# Editing a nanobody against an AMED_5909 family protein

The target is an AMED_5909 family protein from Actinokineospora, possibly a single domain of it. The site is mostly helical, and the binder is a 119-residue nanobody.

Target sequence: MTRRSKPTRSPESIRTLQQAHAYLEPRRPVDSAPAVERVAFFRESARIYAAVAETDRFHHHEALYWATREREHAQAAQAELDRGKGVARVARHA

Starting nanobody: QVQLQESGGGLVQAGGSLRLSCAASGTIPSKNDAGWYRQAPGKQREWVAGINDIGLTYYADFVKGRFTISRDNAKNTVFLQMNSLKPEDTAVYYCNRWWYEGGRTIRPWGKGTQVTVSS

Modelled complex:
């Protein structure tokens, strides 16, 4: 049983922090998902929260917090992906 | 299941300090965020500060430099040190915690603690 239904909103319609949370939560990858998928998600979610910071002025600072949080997770997943590529390349060439 | 309880509120004169605590009952995964919010009568609840799952801290502009969020994971407790308090800081302060578990976001809220700053 899936834990959440697919969101009904498109990314272009997301203007509030609550809408961003509702859109992103069912799309959020589990920690064990492939690093490439986690990078893609966290970069996109960071962009969504950064845009929301400008359209939901009452929640401006909280939305920036989320944008920065997602950006940091994207950086961590990218680093993991780069280490995996380096390890895989060494194993094949060594 | 997880219940949050704030404490440390009270009456203080302008310029004074308070330290709020938010204790959790139950188990919270190590990867979690925490936040403090406040709500004055007749106003919407507003975000004050956050600390993410890797320990980085963030603050709303109106409290930057005066408030410090921190946490003690061993005690499952989040703190808000509030210095240089102003009458406009008067509000009920709420904590929340946030984590991802089994494909779901779990976000319990505390019941709040009153902070009153007299001029």
């Amino acid at each position: 049983m899936t834990r959440r239904s697919k969101p009904t909103r498109s990314p272009e319609s997301i203007r509030t922090l609550q809408q961003a949370h509702a859109y992103l939560e069912p799309r959020r990858p589990v920690d064990s998902a492939p690093a490439v998928e986690r990078v893609a998600f966290f970069r996109e979610s960071a962009r969504i929260y950064a845009a929301v910071a400008e359209t939901d002025r009452f929640h401006h600072h909280e939305a920036l917090y989320w944008a920065t949080r997602e950006r940091e997770h994207a950086q961590a997943a990218q680093a993991e992906l780069d280490r995996g590529k380096g390890v895989a390349r060494v194993a094949r060439h060594a | 299941q997880v219940q949050l309880q704030e404490s440390g509120g009270g009456l203080v004169q302008a310029g004074g300090s308070l330290r709020l605590s938010c204790a959790a009952s139950g188990t919270i995964p190590s990867k979690n965020d925490a936040g403090w919010y406040r709500q004055a009568p007749g106003k919407q609840r507003e975000w004050v500060a956050g600390i993410n799952d890797i320990g980085l801290t963030y603050y709303a502009d109106f409290v930057k430099g005066r408030f410090t969020i921190s946490r003690d994971n061993a005690k499952n407790t989040v703190f808000l040190q509030m210095n240089s308090l102003k009458p406009e800081d008067t509000a009920v302060y709420y904590c929340n915690r946030w984590w991802y578990e089994g494909g779901r976001t779990i976000r319990p809220w505390g019941k709040g603690t009153q902070v009153t700053v007299s001029s």

The site includes target H21, E25 and a helical stretch from H61 to H73, plus loop residues such as R28 and F58. Numbering is sequential along each chain, not an antibody scheme. All structures and binding effects here are computed predictions, not measurements.

Every edit is in the nanobody, and each mutant is compared with the parent sequence, the best design so far.

## D33->Y/G102->P

What happens with tyrosine in CDR1 and proline in CDR3?

The pair is predicted to diminish binding. D33 hydrogen-bonds to target Y65 and forms a salt bridge with target R69, while G102 has no steady contact. The mutant has no reliable pose. Losing the charge may matter, but so may stiffening the loop.

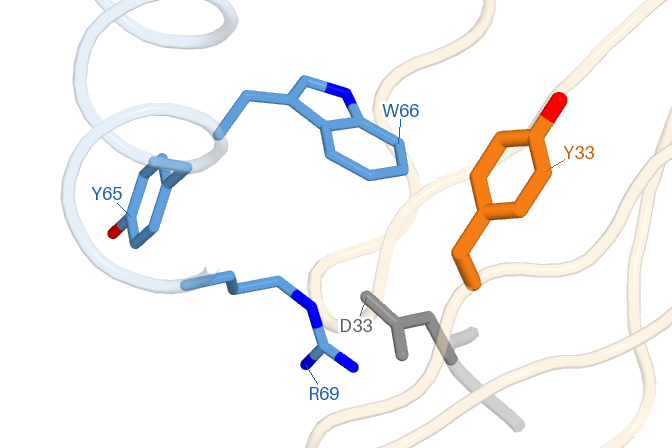
D33->Y near target Y65, W66 and R69, with the old side chain gray, the new one orange and target residues blue. In every panel, a dashed line is a polar contact in that particular model; the discussion ignores those that don't recur across predictions.

## N52->T/T105->L

How do threonine in CDR2 and leucine in CDR3 fare?

Together they are expected to enhance affinity, and both carry forward. L105 keeps the backbone hydrogen bond to target E25 but trades threonine's other E25 contacts for packing against target W66, a natural partner for leucine. T52 only grazes target Y65, which N52 rested against. Nanobody W98 gains Y65, and D53 loses its hydrogen bond to target H73. Neither edit can take sole credit.

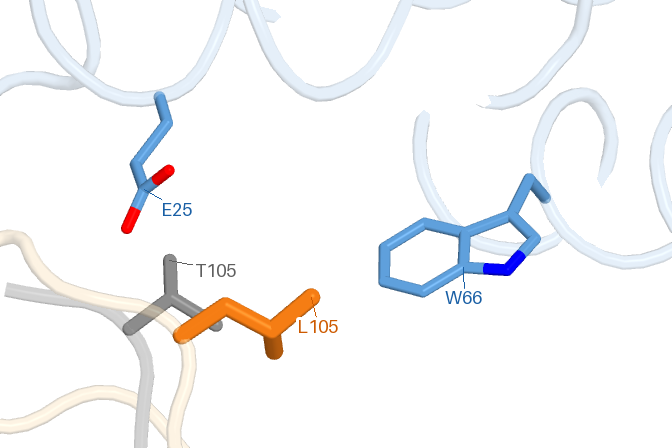
T105->L beside target E25 and W66.

## R104->Y

Can tyrosine replace this CDR3 arginine?

Predicted binding diminishes sharply. R104 only brushes target E25, yet the mutant cannot be placed confidently. So light a contact explains little, though attraction between opposite charges may contribute.

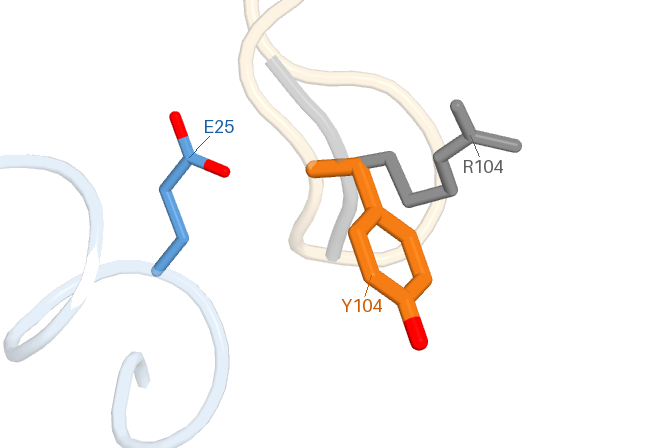
R104->Y beside target E25.

## K31->D/R104->T

What follows from replacing positive residues in CDR1 and CDR3?

A large reduction in affinity is expected, with no dependable pose. Nanobody K31 lies at the fringe of target D31, and R104 at that of target E25. Both edits remove a positive charge near an acid, and the new aspartate might add repulsion, but their effects cannot be separated.

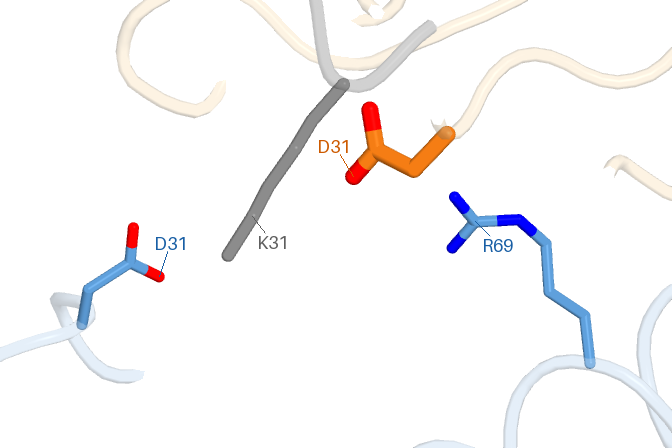
K31->D with target D31 and R69.

## L56->D/Y100->K

What if CDR2 gains an acid and CDR3 a base?

This is predicted to diminish binding greatly. L56 lies against target E72 and Y100 against target R28. The mutant's pose is uncertain, and either edit could be responsible, since each would bring like charges together.

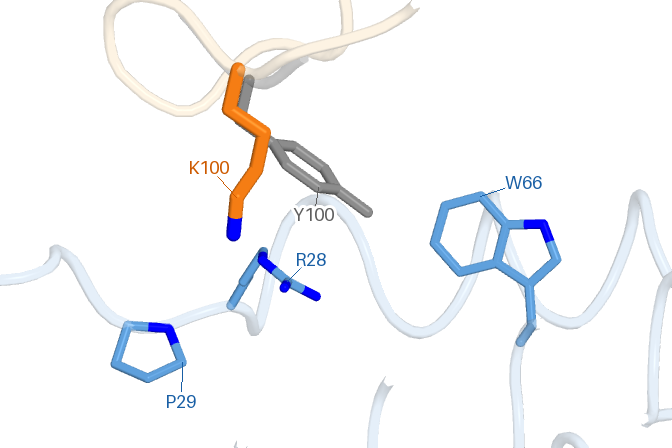
Y100->K, laid onto the earlier design's pose, near target R28, P29 and W66.

## Y100->Q

How does a neutral amide do here?

Expected affinity is much reduced, and no convincing pose emerges. Glutamine adds no charge, so the likely loss is the tyrosine's flat ring, which suits packing against target R28.

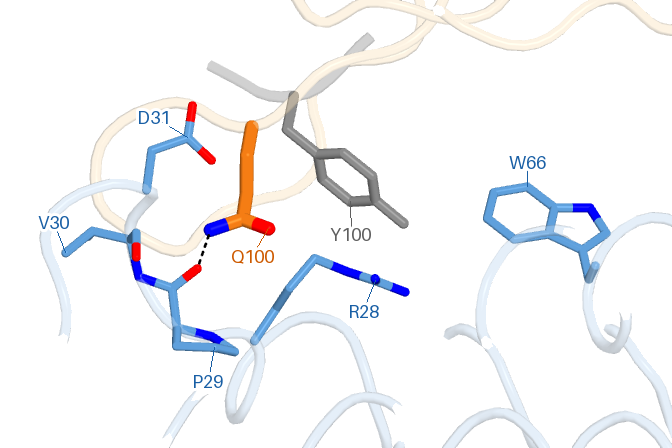
Y100->Q near target R28, P29 and W66.

## L105->S

What does serine do in place of this CDR3 leucine?

It is predicted to diminish binding substantially, leaving the pose unresolved. L105 bonds to target E25 through its backbone and leans on target W66. Serine is probably too small and polar to cover that ring.

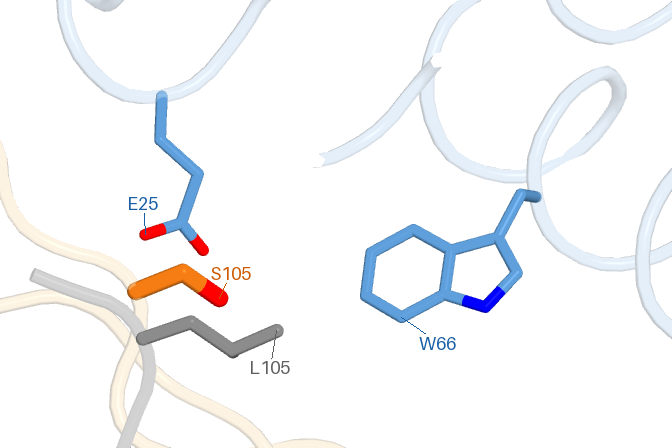
L105->S beside target E25 and W66.

## L105->N

And asparagine at the same position?

The mutant is expected to reduce affinity. N105 keeps the backbone bond but settles against target E25 instead of W66. Nanobody Y100 gains a hydrogen bond to target R28, and R107 meets target H21 but loses its salt bridge to E62. Nanobody W98 leaves target Y65. As with serine, a polar group seems a poor substitute for leucine.

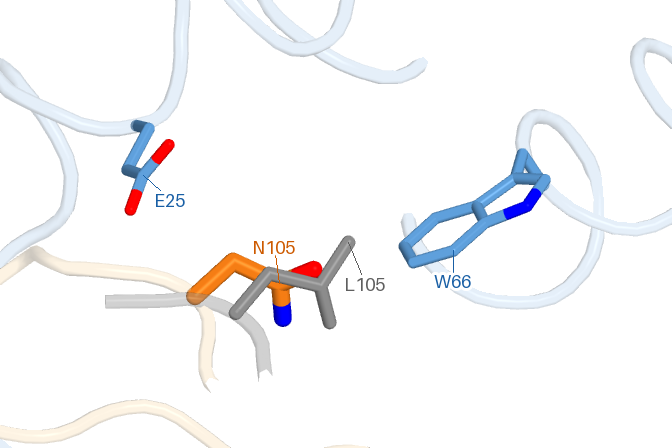
L105->N beside target E25 and W66.

## D33->E

What does lengthening the CDR1 acid by one carbon do?

Modelled binding diminishes steeply, with no trustworthy pose. Glutamate keeps the charge, so D33's bonds to target Y65 and R69 probably also depend on its exact reach.

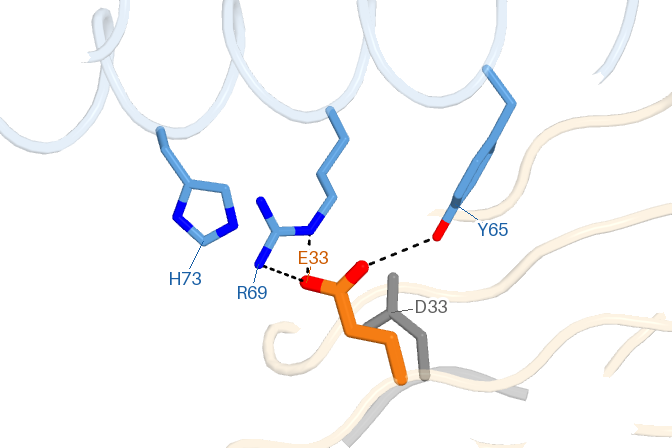
D33->E near target Y65, R69 and H73.

## R107->N

How does asparagine compare with arginine late in CDR3?

It is expected to reduce affinity heavily, and the pose becomes uncertain. In the parent sequence, R107 forms a salt bridge with target E62, which a short, neutral side chain cannot reproduce.

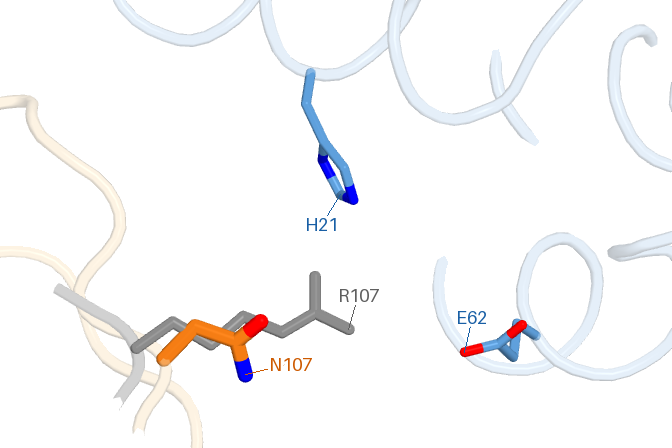
R107->N near target H21 and E62.

## G103->D

What comes of giving this CDR3 glycine an acidic side chain?

The edit is predicted to diminish binding severely, without a settled pose. G103 skims target E25. Aspartate may repel that glutamate or restrict a backbone shape that glycine allows.

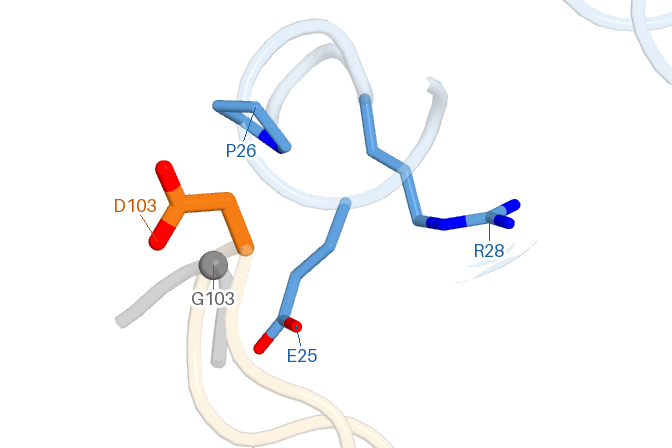
G103->D near target E25, P26 and R28.

## W98->F

What is the effect of a smaller aromatic in CDR3?

It is predicted to boost binding greatly, and F98 joins the parent sequence. Phenylalanine packs against the same target residues as tryptophan: Y65, W66 and R69. Nanobody T52 now also rests on Y65. The smaller ring may let the surfaces fit more closely, though the contacts hardly explain so large a gain.

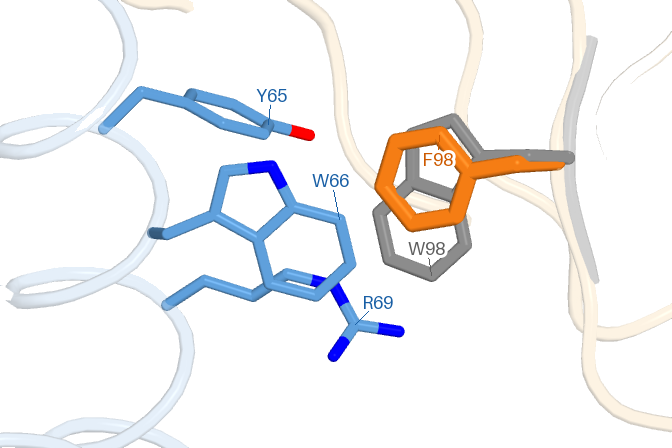
W98->F among target Y65, W66 and R69.

## Y58->M

Can methionine stand in for this CDR2 tyrosine?

Enhanced affinity is expected, so M58 is kept. It retains tyrosine's contacts with target Y65 and T68 and adds L64, plausibly because a flexible, nonpolar chain follows the helix better. Nanobody D53 regains its hydrogen bond to target H73, and I54 meets target E72.

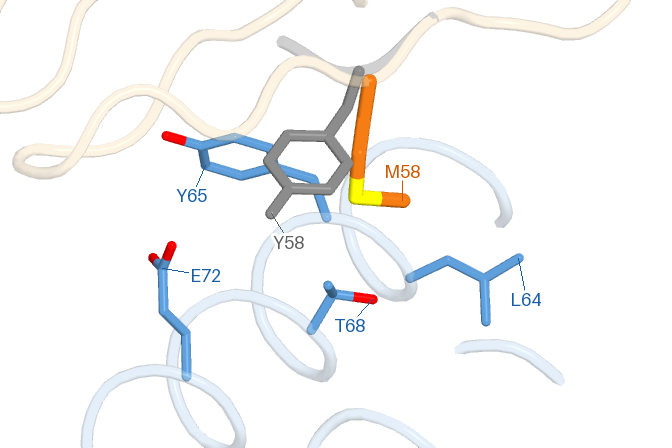
Y58->M with target L64, Y65, T68 and E72.

## N32->Y

What does a ring at this CDR1 position do?

Predicted binding is essentially unchanged, and the parent sequence stays. Neither asparagine nor tyrosine makes steady contact with the target.

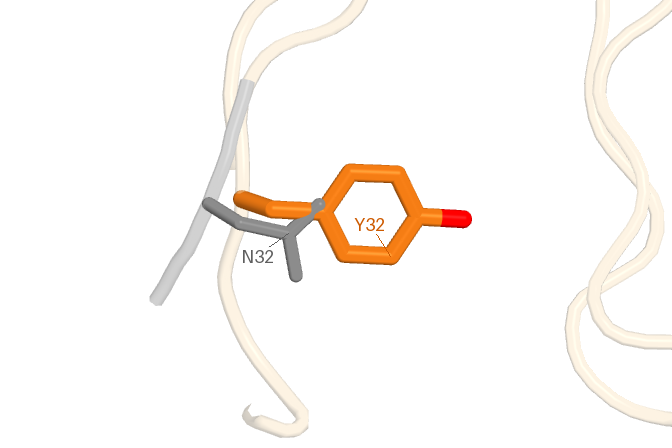
N32->Y, with no target residue close enough to draw.

## R104->K

How does lysine behave at this CDR3 position?

Affinity is expected to stay about level, and the edit is not adopted. R104 grazes target R3 and E25, and K104 only E25. Set beside the tyrosine and threonine mutants, this suggests that positive charge is what counts here.

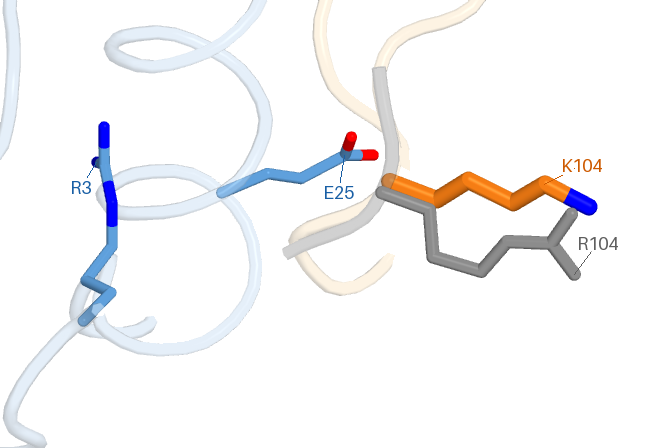
R104->K near target R3 and E25.

## G50->S

What happens when this CDR2 glycine becomes serine?

Binding is predicted to diminish markedly. S50 presses on target Y65, which glycine scarcely touches, and nanobody L105 adds packing against target E25. But nanobody I51, D53 and D61 lose hydrogen bonds to target Y65, H73 and H61, respectively. The added bulk probably nudges the surfaces out of register.

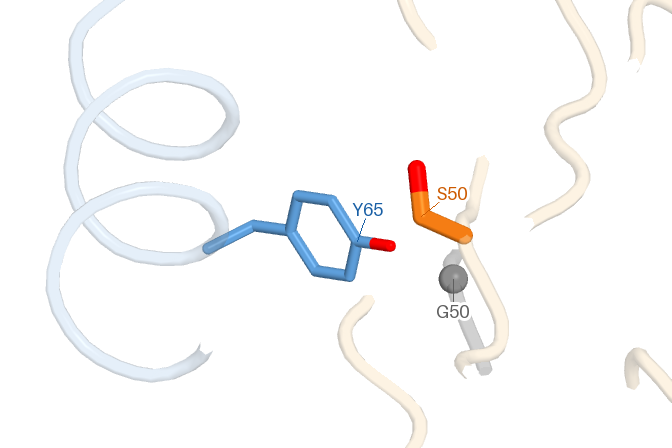
G50->S beside target Y65.

## What this target wants

The best design carries N52->T/Y58->M/W98->F/T105->L. It has a confidently modelled interface and is predicted to bind far better than the starting nanobody.

Final sequence: QVQLQESGGGLVQAGGSLRLSCAASGTIPSKNDAGWYRQAPGKQREWVAGITDIGLTMYADFVKGRFTISRDNAKNTVFLQMNSLKPEDTAVYYCNRFWYEGGRLIRPWGKGTQVTVSS

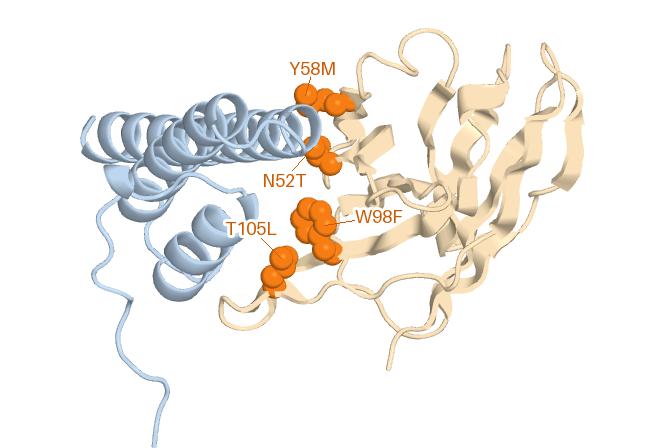
The whole final complex, target pale blue and nanobody pale orange, with side chains that differ from the start as orange spheres.

The predictions favor a close fit around target Y65, W66 and R69. On the nanobody, that means phenylalanine at 98, a short acid at 33, flexible methionine at 58 and glycine at 50. T52 and L56 lie against target E72. Framework Y37, W47 and D61 engage the H61 and E62 end of the helix, though no edit tests them.

In CDR3, the predictions favor an aromatic at 100 against target R28, glycine at 103, positive charge at 104 and arginine at 107. They also prefer leucine to serine or asparagine at 105, although the final model shows only its backbone bond to target E25.

They disfavor lengthening D33, crowding target Y65, putting an acid near target E25, and stripping positive charge from CDR3, even where its contacts look slight.